# Editing a nanobody against an Enterobacterales macro domain protein

The starting design was a 121-residue nanobody (VHH), modelled against a macro domain-containing protein from Enterobacterales.

Target sequence: MSSLISYHIGDASIPIHNSTIIIHIVNNCGKWGEGFVISLSKRFPITKDSYLSWFKSGFNMGDVQFLSVDDENRIFVANMLAQNGIKKSVKDSKKYICYDSLENCLSEVSDFALKERLVVQLPMIGSGLGGGDWDTILFIIIKKLSYNKIRCHIFKLS

Starting nanobody: QVQLVESGGGLVQAGGSLRLSCAASGFTSSIYKTYWYRQAPGKEREWVAAITWTRGTTRYADSVKGRFTISRDNAKNTVYLQMNSLKPEDTAVYYCNVQVLERLGPFKNYWGQGTQVTVSA

Nothing was measured in the laboratory: all structures and changes in binding are computed predictions. Residues are numbered sequentially along each chain, not by an antibody scheme.

The binder's CDR3 lay along a target strand, with G105 and F107 making backbone hydrogen bonds to target S68 and F66. Binder Y32, L101 and F107 covered an aromatic patch formed by target F66, F76 and F112. Nearby, binder K33, T52, R55, T57 and R59 met an acidic surface made of target D63, E108 and D111.

Each mutant was built from and compared with the reference, the best design up to that point.

## L104N and F107E

This pair of CDR3 edits was predicted to diminish binding greatly. In the reference, L104 rested against target V69, and F107 touched all three rings of the aromatic patch. The mutant had no reliable pose. Placing polar groups against hydrophobic surfaces is a plausible cause, although the two edits cannot be separated.

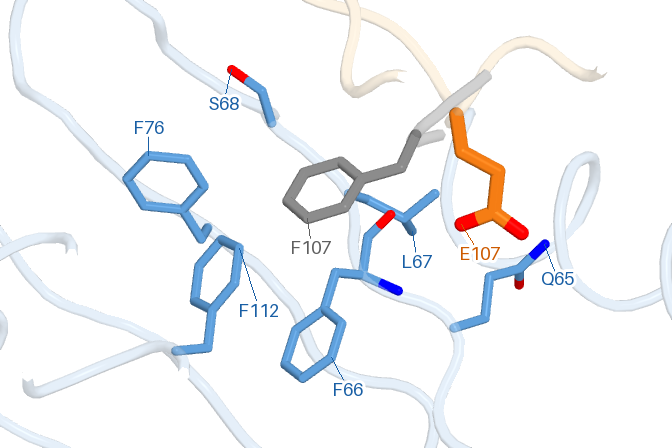
F107E near target F66, F76 and F112, with the old side chain gray, the new one orange and target residues blue. Here and below, any dashes link polar atoms that lie close in one sampled model; the text follows the consensus of the predictions, so the two can differ.

## T52K and G105S

Together, these edits were expected to reduce affinity sharply. Binder T52 had hydrogen-bonded to target D111, and G105 had paired with the backbone of target S68. Both replacements need more room, which may have mattered, but the complex was too uncertain to show it.

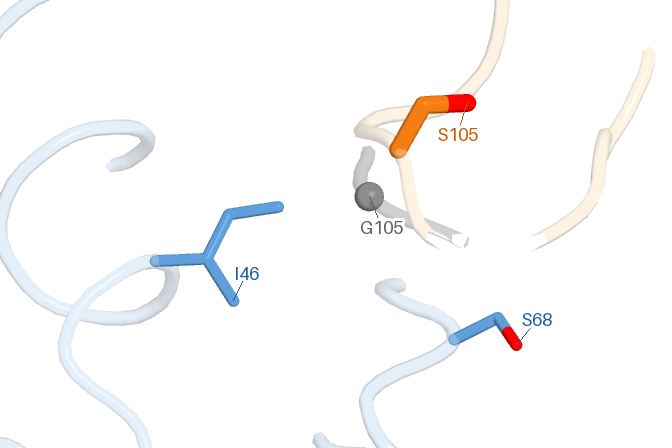
G105S beside target I46 and S68.

## Y32F, L104N and F107K

Greatly diminished binding was predicted for this mutant. It removed the hydroxyl of Y32, a residue that had hydrogen-bonded to the backbone of target E108, and put polar side chains opposite target V69 and the aromatic patch. No dependable pose emerged. Both charges at binder position 107 had now fared badly, though each came with L104N.

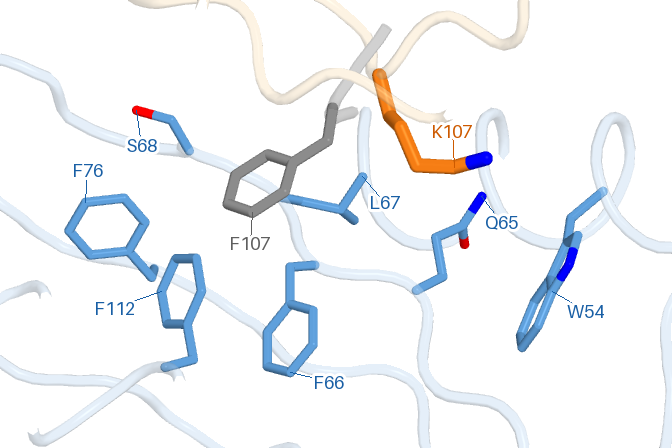
F107K with target F66, L67, F76 and F112.

## F107Y

Adding a hydroxyl to F107 was expected to reduce affinity. The tyrosine still touched target F66 and F112, but lost the contact with target F76 and the backbone hydrogen bond to F66. The site seemed unable to take the longer, more polar side chain without disturbing the strand pairing.

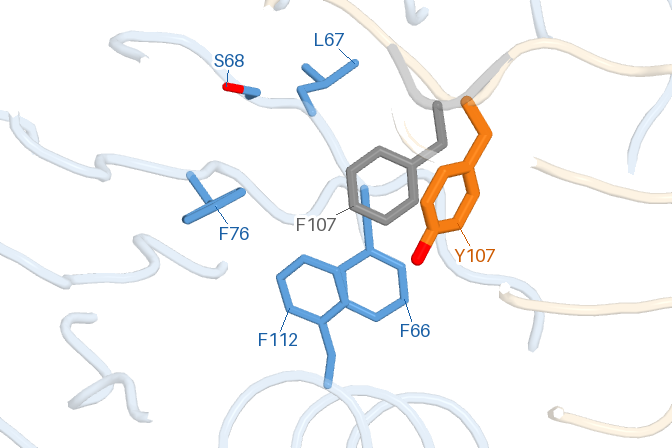
F107Y among target F66, F76 and F112.

## R55K, L101E and G105Y

These three edits were predicted to diminish binding. K55 kept the salt bridge to target D111 but no longer reached target L114. E101 left the aromatic patch for a salt bridge with target K115, while Y105 settled on the patch and gave up its backbone bond to target S68.

Binder K33 gained a salt bridge to target D63, but binder Y32 and T52 lost their hydrogen bonds. The new contacts apparently did not repay those losses.

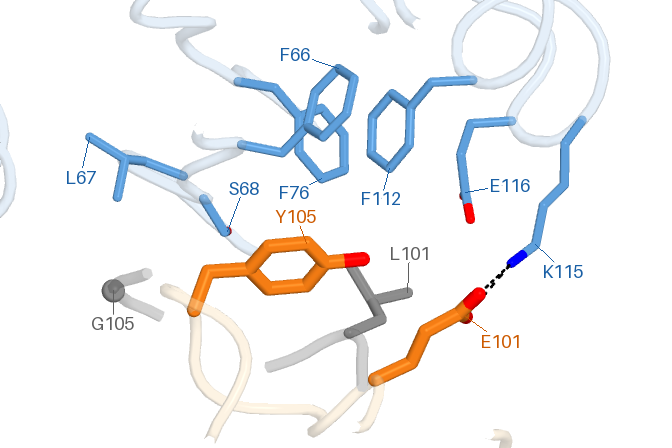
G105Y and L101E with target F66, S68, F76, F112 and K115.

## G105A

Alanine at this position was expected to leave affinity about the same. The backbone bond to target S68 survived, and a second bond to that residue passed from binder R103 to L104, which also gained contact with target D70 and D71. The loop seemed to absorb a methyl group by adjusting locally. The edit was not kept.

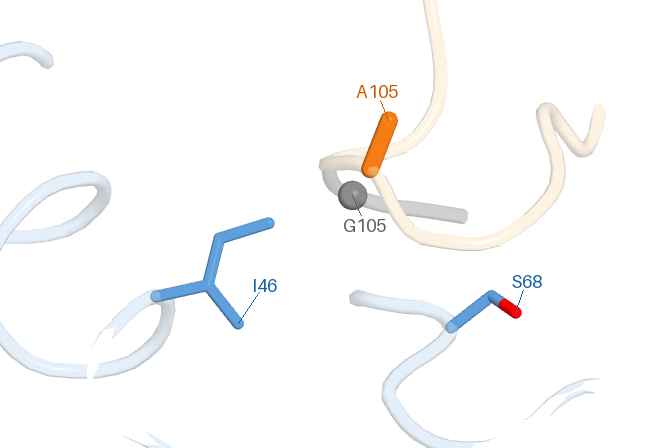
G105A next to target I46 and S68.

## R103Y and G105E

This mutant was predicted to diminish binding severely. Tyrosine could not replace the salt bridge from R103 to target D71, and glutamate added negative charge to a loop lying near target D70 and D71. Repulsion is a reasonable guess, but there was no trustworthy pose to check it against.

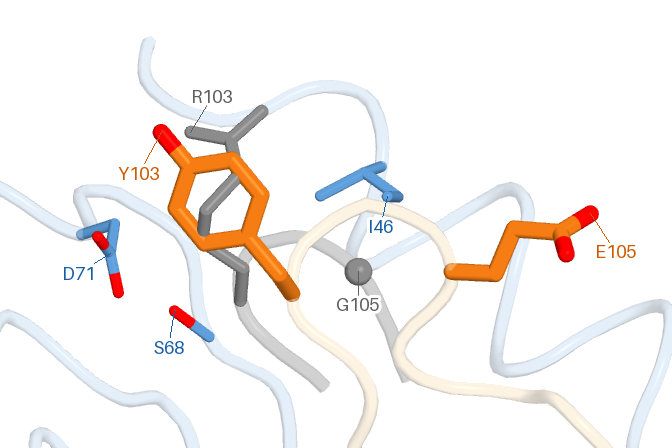
R103Y and G105E with target I46, S68 and D71.

## W53G

Removing this CDR2 side chain was expected to enhance affinity. W53 had made no consistent contact with the target, and G53 only grazed target D111. Its neighbour T52, however, gained packing against target E108. Less bulk or a freer backbone may have let the loop settle against the helix. The W53G mutant became the reference.

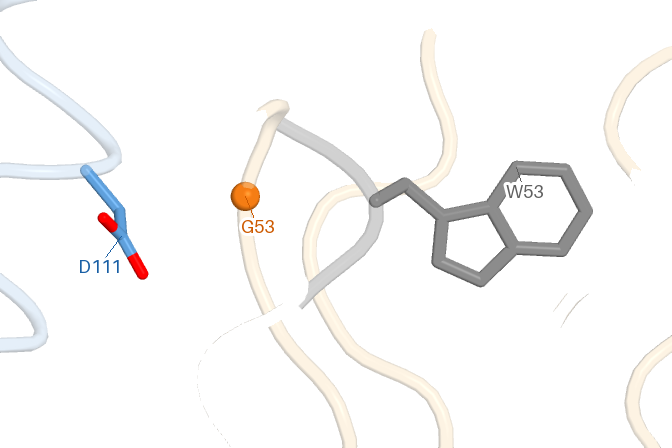
W53G near target D111, with the old binder laid onto the new pose.

## T52S

Trimming threonine to serine was predicted to diminish binding. T52 had packed against target E108 and hydrogen-bonded to target D111, whereas S52 hardly reached either. Serine keeps the hydroxyl, so the missing methyl group probably both filled space and helped orient the hydrogen bond.

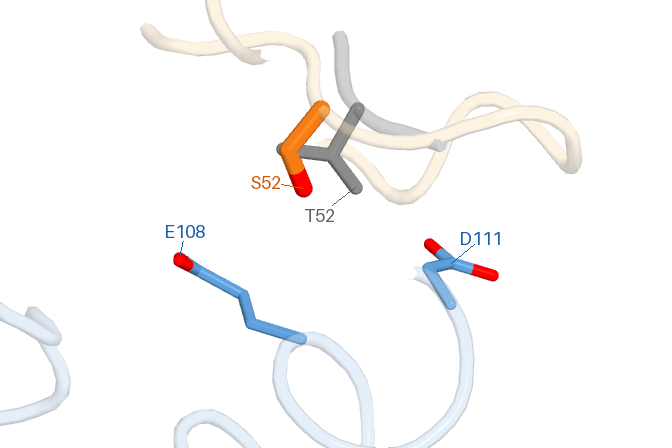
T52S beside target E108 and D111.

## Y32H, R103P and F107L

Predicted affinity was essentially unchanged by this combination. H32 gave up the tyrosine's contacts with target F66 and E108, stayed on target F112, and reached target K115 and E116, hydrogen-bonding to the latter. P103 kept the backbone bond to target S68 but lost the salt bridge to target D71. L107 preserved the strand pairing, although its packing narrowed to target F66.

Elsewhere, binder S30 gained a hydrogen bond to target E116, while binder T52 and P106 lost some packing. Gains and losses may have cancelled, and the reference stood.

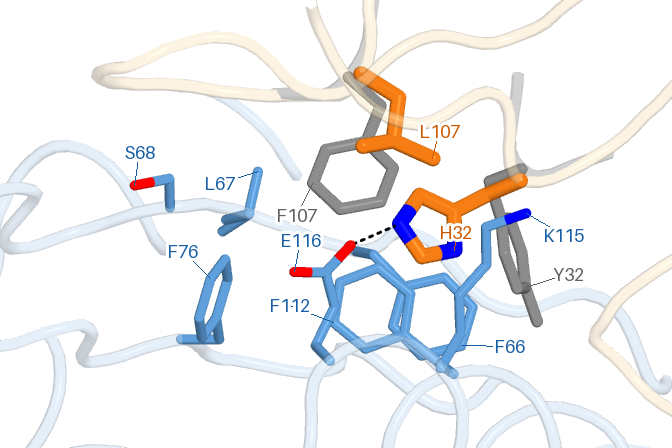
Y32H and F107L with target F66, F76, F112, K115 and E116.

## R55L and T57K

Reduced affinity was expected from these CDR2 edits. R55 had formed a salt bridge with target D111, hydrogen-bonded to target S110 and N148, and leaned on target L114. Binder T57 had also bonded to D111. The replacements only brushed the target helix, suggesting that the pair had dismantled a polar network and supplied little in return.

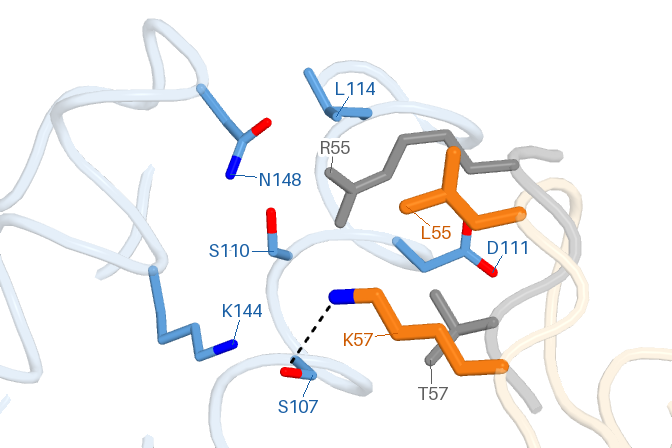
R55L and T57K facing target S107, S110, D111, L114 and N148.

## S30D, Y32H and F107L

This set was predicted to boost binding. Where S30 had scarcely reached target K115, D30 packed against it and formed a salt bridge. H32 again hydrogen-bonded to target E116, and L107 held the backbone bond to target F66, a residue that binder K33 now touched too.

The earlier mutant with Y32H and F107L had been neutral, so the difference could reflect adding D30, keeping R103, or both. All three edits joined W53G in the new reference.

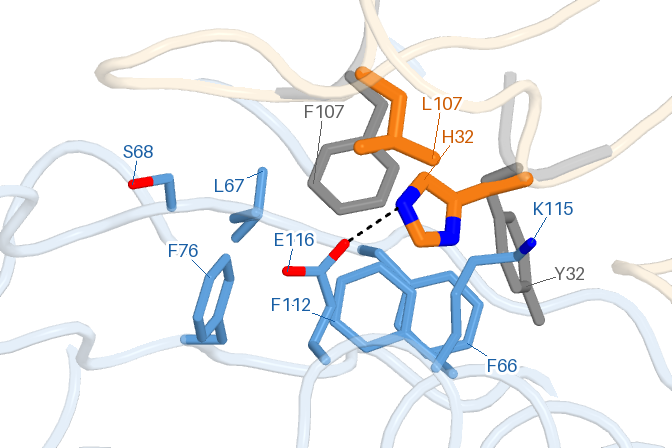
Y32H and F107L against target F66, L67, F112, K115 and E116.

## L107Y

Tyrosine in place of the new leucine was expected to reduce affinity greatly. It still touched target F66 but lost the backbone hydrogen bond, just as in F107Y. Binder H32 also shifted toward F66 and away from target K115 and E116. One ill-fitting side chain thus appeared to unsettle both CDR3 and CDR1.

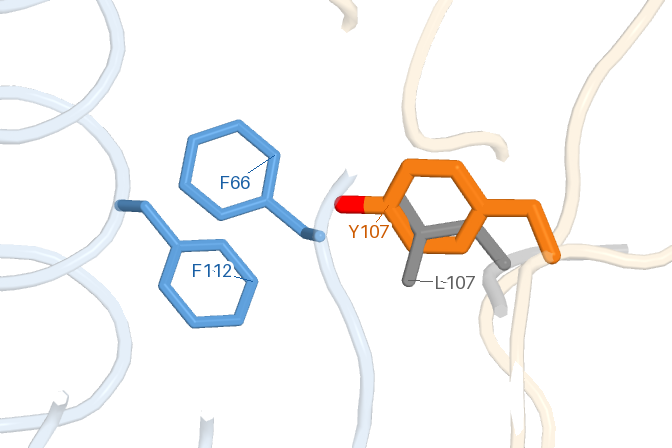
L107Y with target F66 and F112.

## D30Y and N109Q

Enhanced affinity was predicted for this pair. Y30 lay against target K115 without the former salt bridge, and binder position 109 made no lasting target contact before or after. In CDR2, T52 and R55 gained packing on target D111, and R55 on target L114, while R59 lost a hydrogen bond to the backbone of target M61.

A closer CDR2 fit may have helped, but the contacts at the edited sites do not explain the gain. Both edits were carried into the reference.

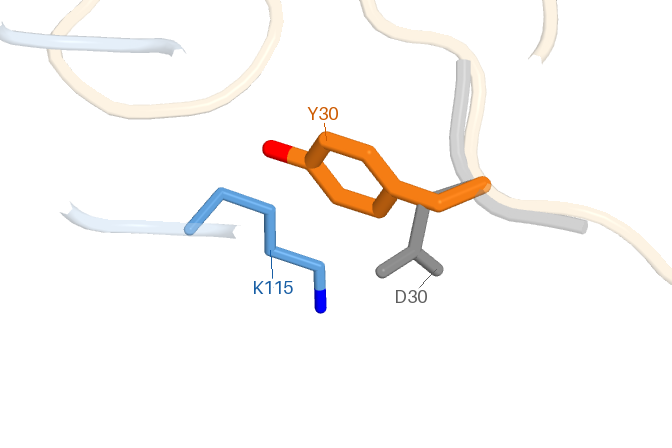
D30Y alongside target K115.

## T57K and L101N

These edits were predicted to diminish binding substantially. K57 lost the threonine's hydrogen bond to target D111, and binder T52 and R55 lost contacts with that aspartate as well. N101 touched target F76 instead of target F112 and E116. Either the disrupted CDR2 network or a polar amide on the aromatic patch could have been costly.

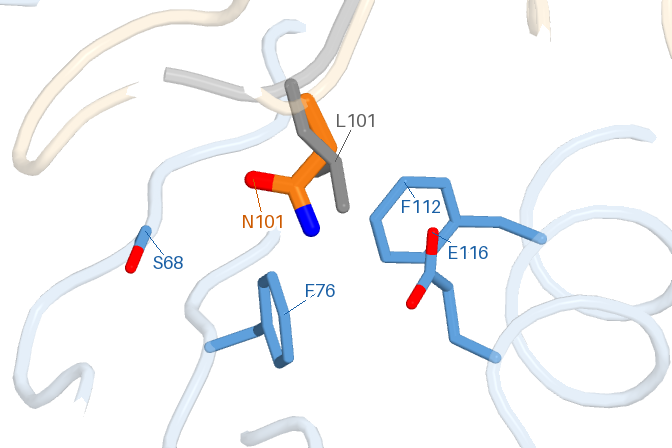
L101N near target F76, F112 and E116.

## R55L

On its own, R55L was expected to make little difference to affinity. Leucine lost the hydrogen bond to target N148 but packed along target S110, D111 and L114. The backbones of binder T54 and L55 gained bonds to D111, while binder T57 lost its own. The edit was not retained.

This casts suspicion on the lysine in the earlier R55L and T57K pair, although the reference had changed in between.

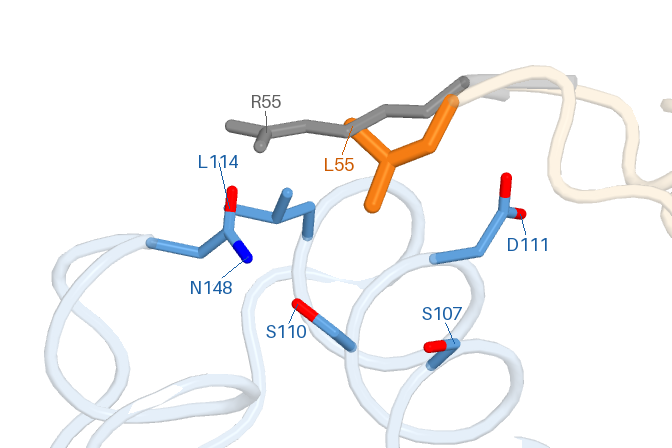
R55L with target S110, D111, L114 and N148.

## R59A and L101F

A large reduction in affinity was predicted here. Alanine removed a side chain that had formed salt bridges with target D63 and E108, while phenylalanine added bulk where L101 had met target F112 and E116. The mutant could not be placed with confidence, so lost charge pairing and crowding both remain possible causes.

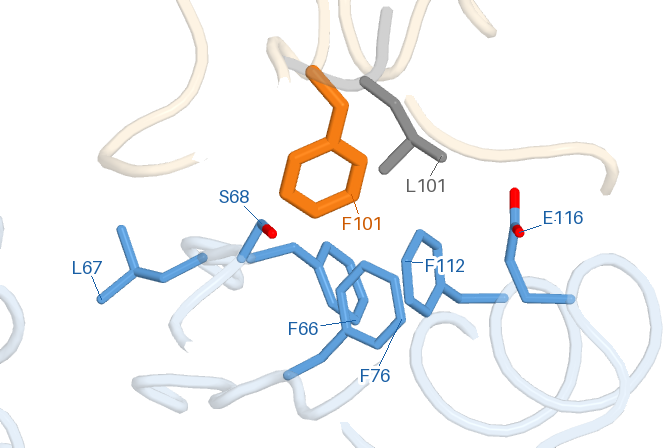
L101F among target F66, F76, F112 and E116.

## Y35K and G105T

This combination was expected to reduce affinity steeply. Binder Y35 had packed against target D63 and hydrogen-bonded to it, and G105 had paired with target S68. Lysine might seem a good partner for aspartate, but it lacks the ring's shape, and branched threonine may have crowded the strand. With no reliable pose, both explanations are tentative.

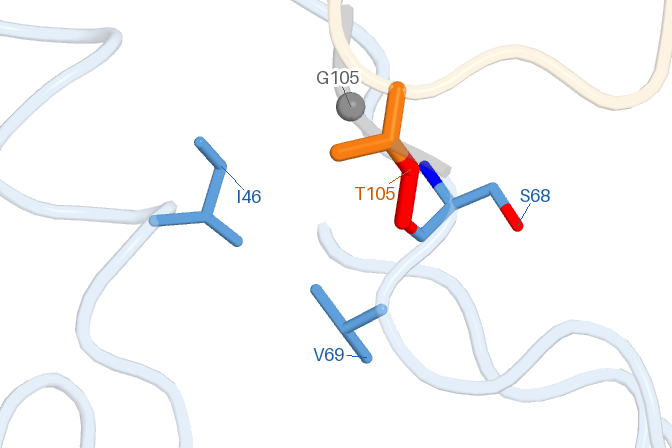
G105T beside target I46, S68 and V69.

## The resulting design

The best design was the reference established by D30Y and N109Q.

Final nanobody: QVQLVESGGGLVQAGGSLRLSCAASGFTSYIHKTYWYRQAPGKEREWVAAITGTRGTTRYADSVKGRFTISRDNAKNTVYLQMNSLKPEDTAVYYCNVQVLERLGPLKQYWGQGTQVTVSA

It differed from the start by S30Y, Y32H, W53G, F107L and N109Q. Together these edits were predicted to boost binding greatly, and the interface was modelled with confidence.

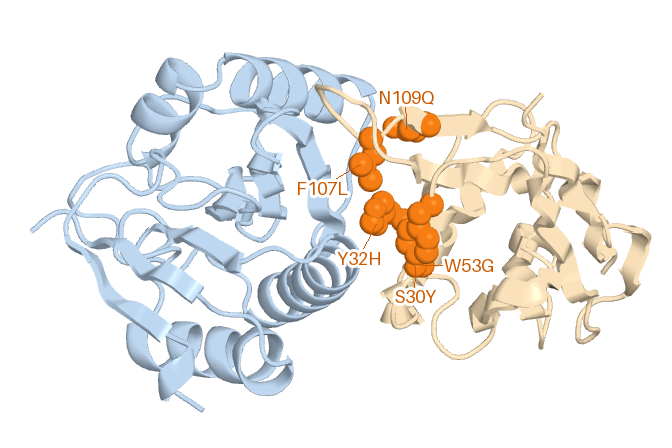
The final complex, with the target pale blue, the binder pale orange and the side chains that differ from the start as orange spheres.

## What this target wants from a binder

Along the target strand, the predictions favored backbone pairing from binder positions 105 and 107 to target S68 and F66. Glycine or alanine suited 105, while larger residues appeared only in combinations that fared worse. Position 107 accepted phenylalanine or leucine, but tyrosine broke the pairing in both backgrounds. Mutants with a charge at 107, or without leucine at binder 101 or 104, were disfavored, though those changes were never isolated.

On the acidic surface, the predictions favored threonine at binder 52 and glycine over tryptophan at 53. The best design also kept T57 against target D111, and K33, Y35 and R59 around target D63 and E108. Positive charge alone was not enough: every mutant that introduced a lysine fared worse, always alongside other edits, and binder position 55 tolerated leucine.

Near target K115 and E116, the favored design placed tyrosine at binder 30 for packing and histidine at 32 for a hydrogen bond, each adopted as part of a group. Overall, the predictions favored refining these outer contacts while avoiding changes that disturb the strand pairing, the hydrophobic cover on the aromatic patch or the close fit around target D111.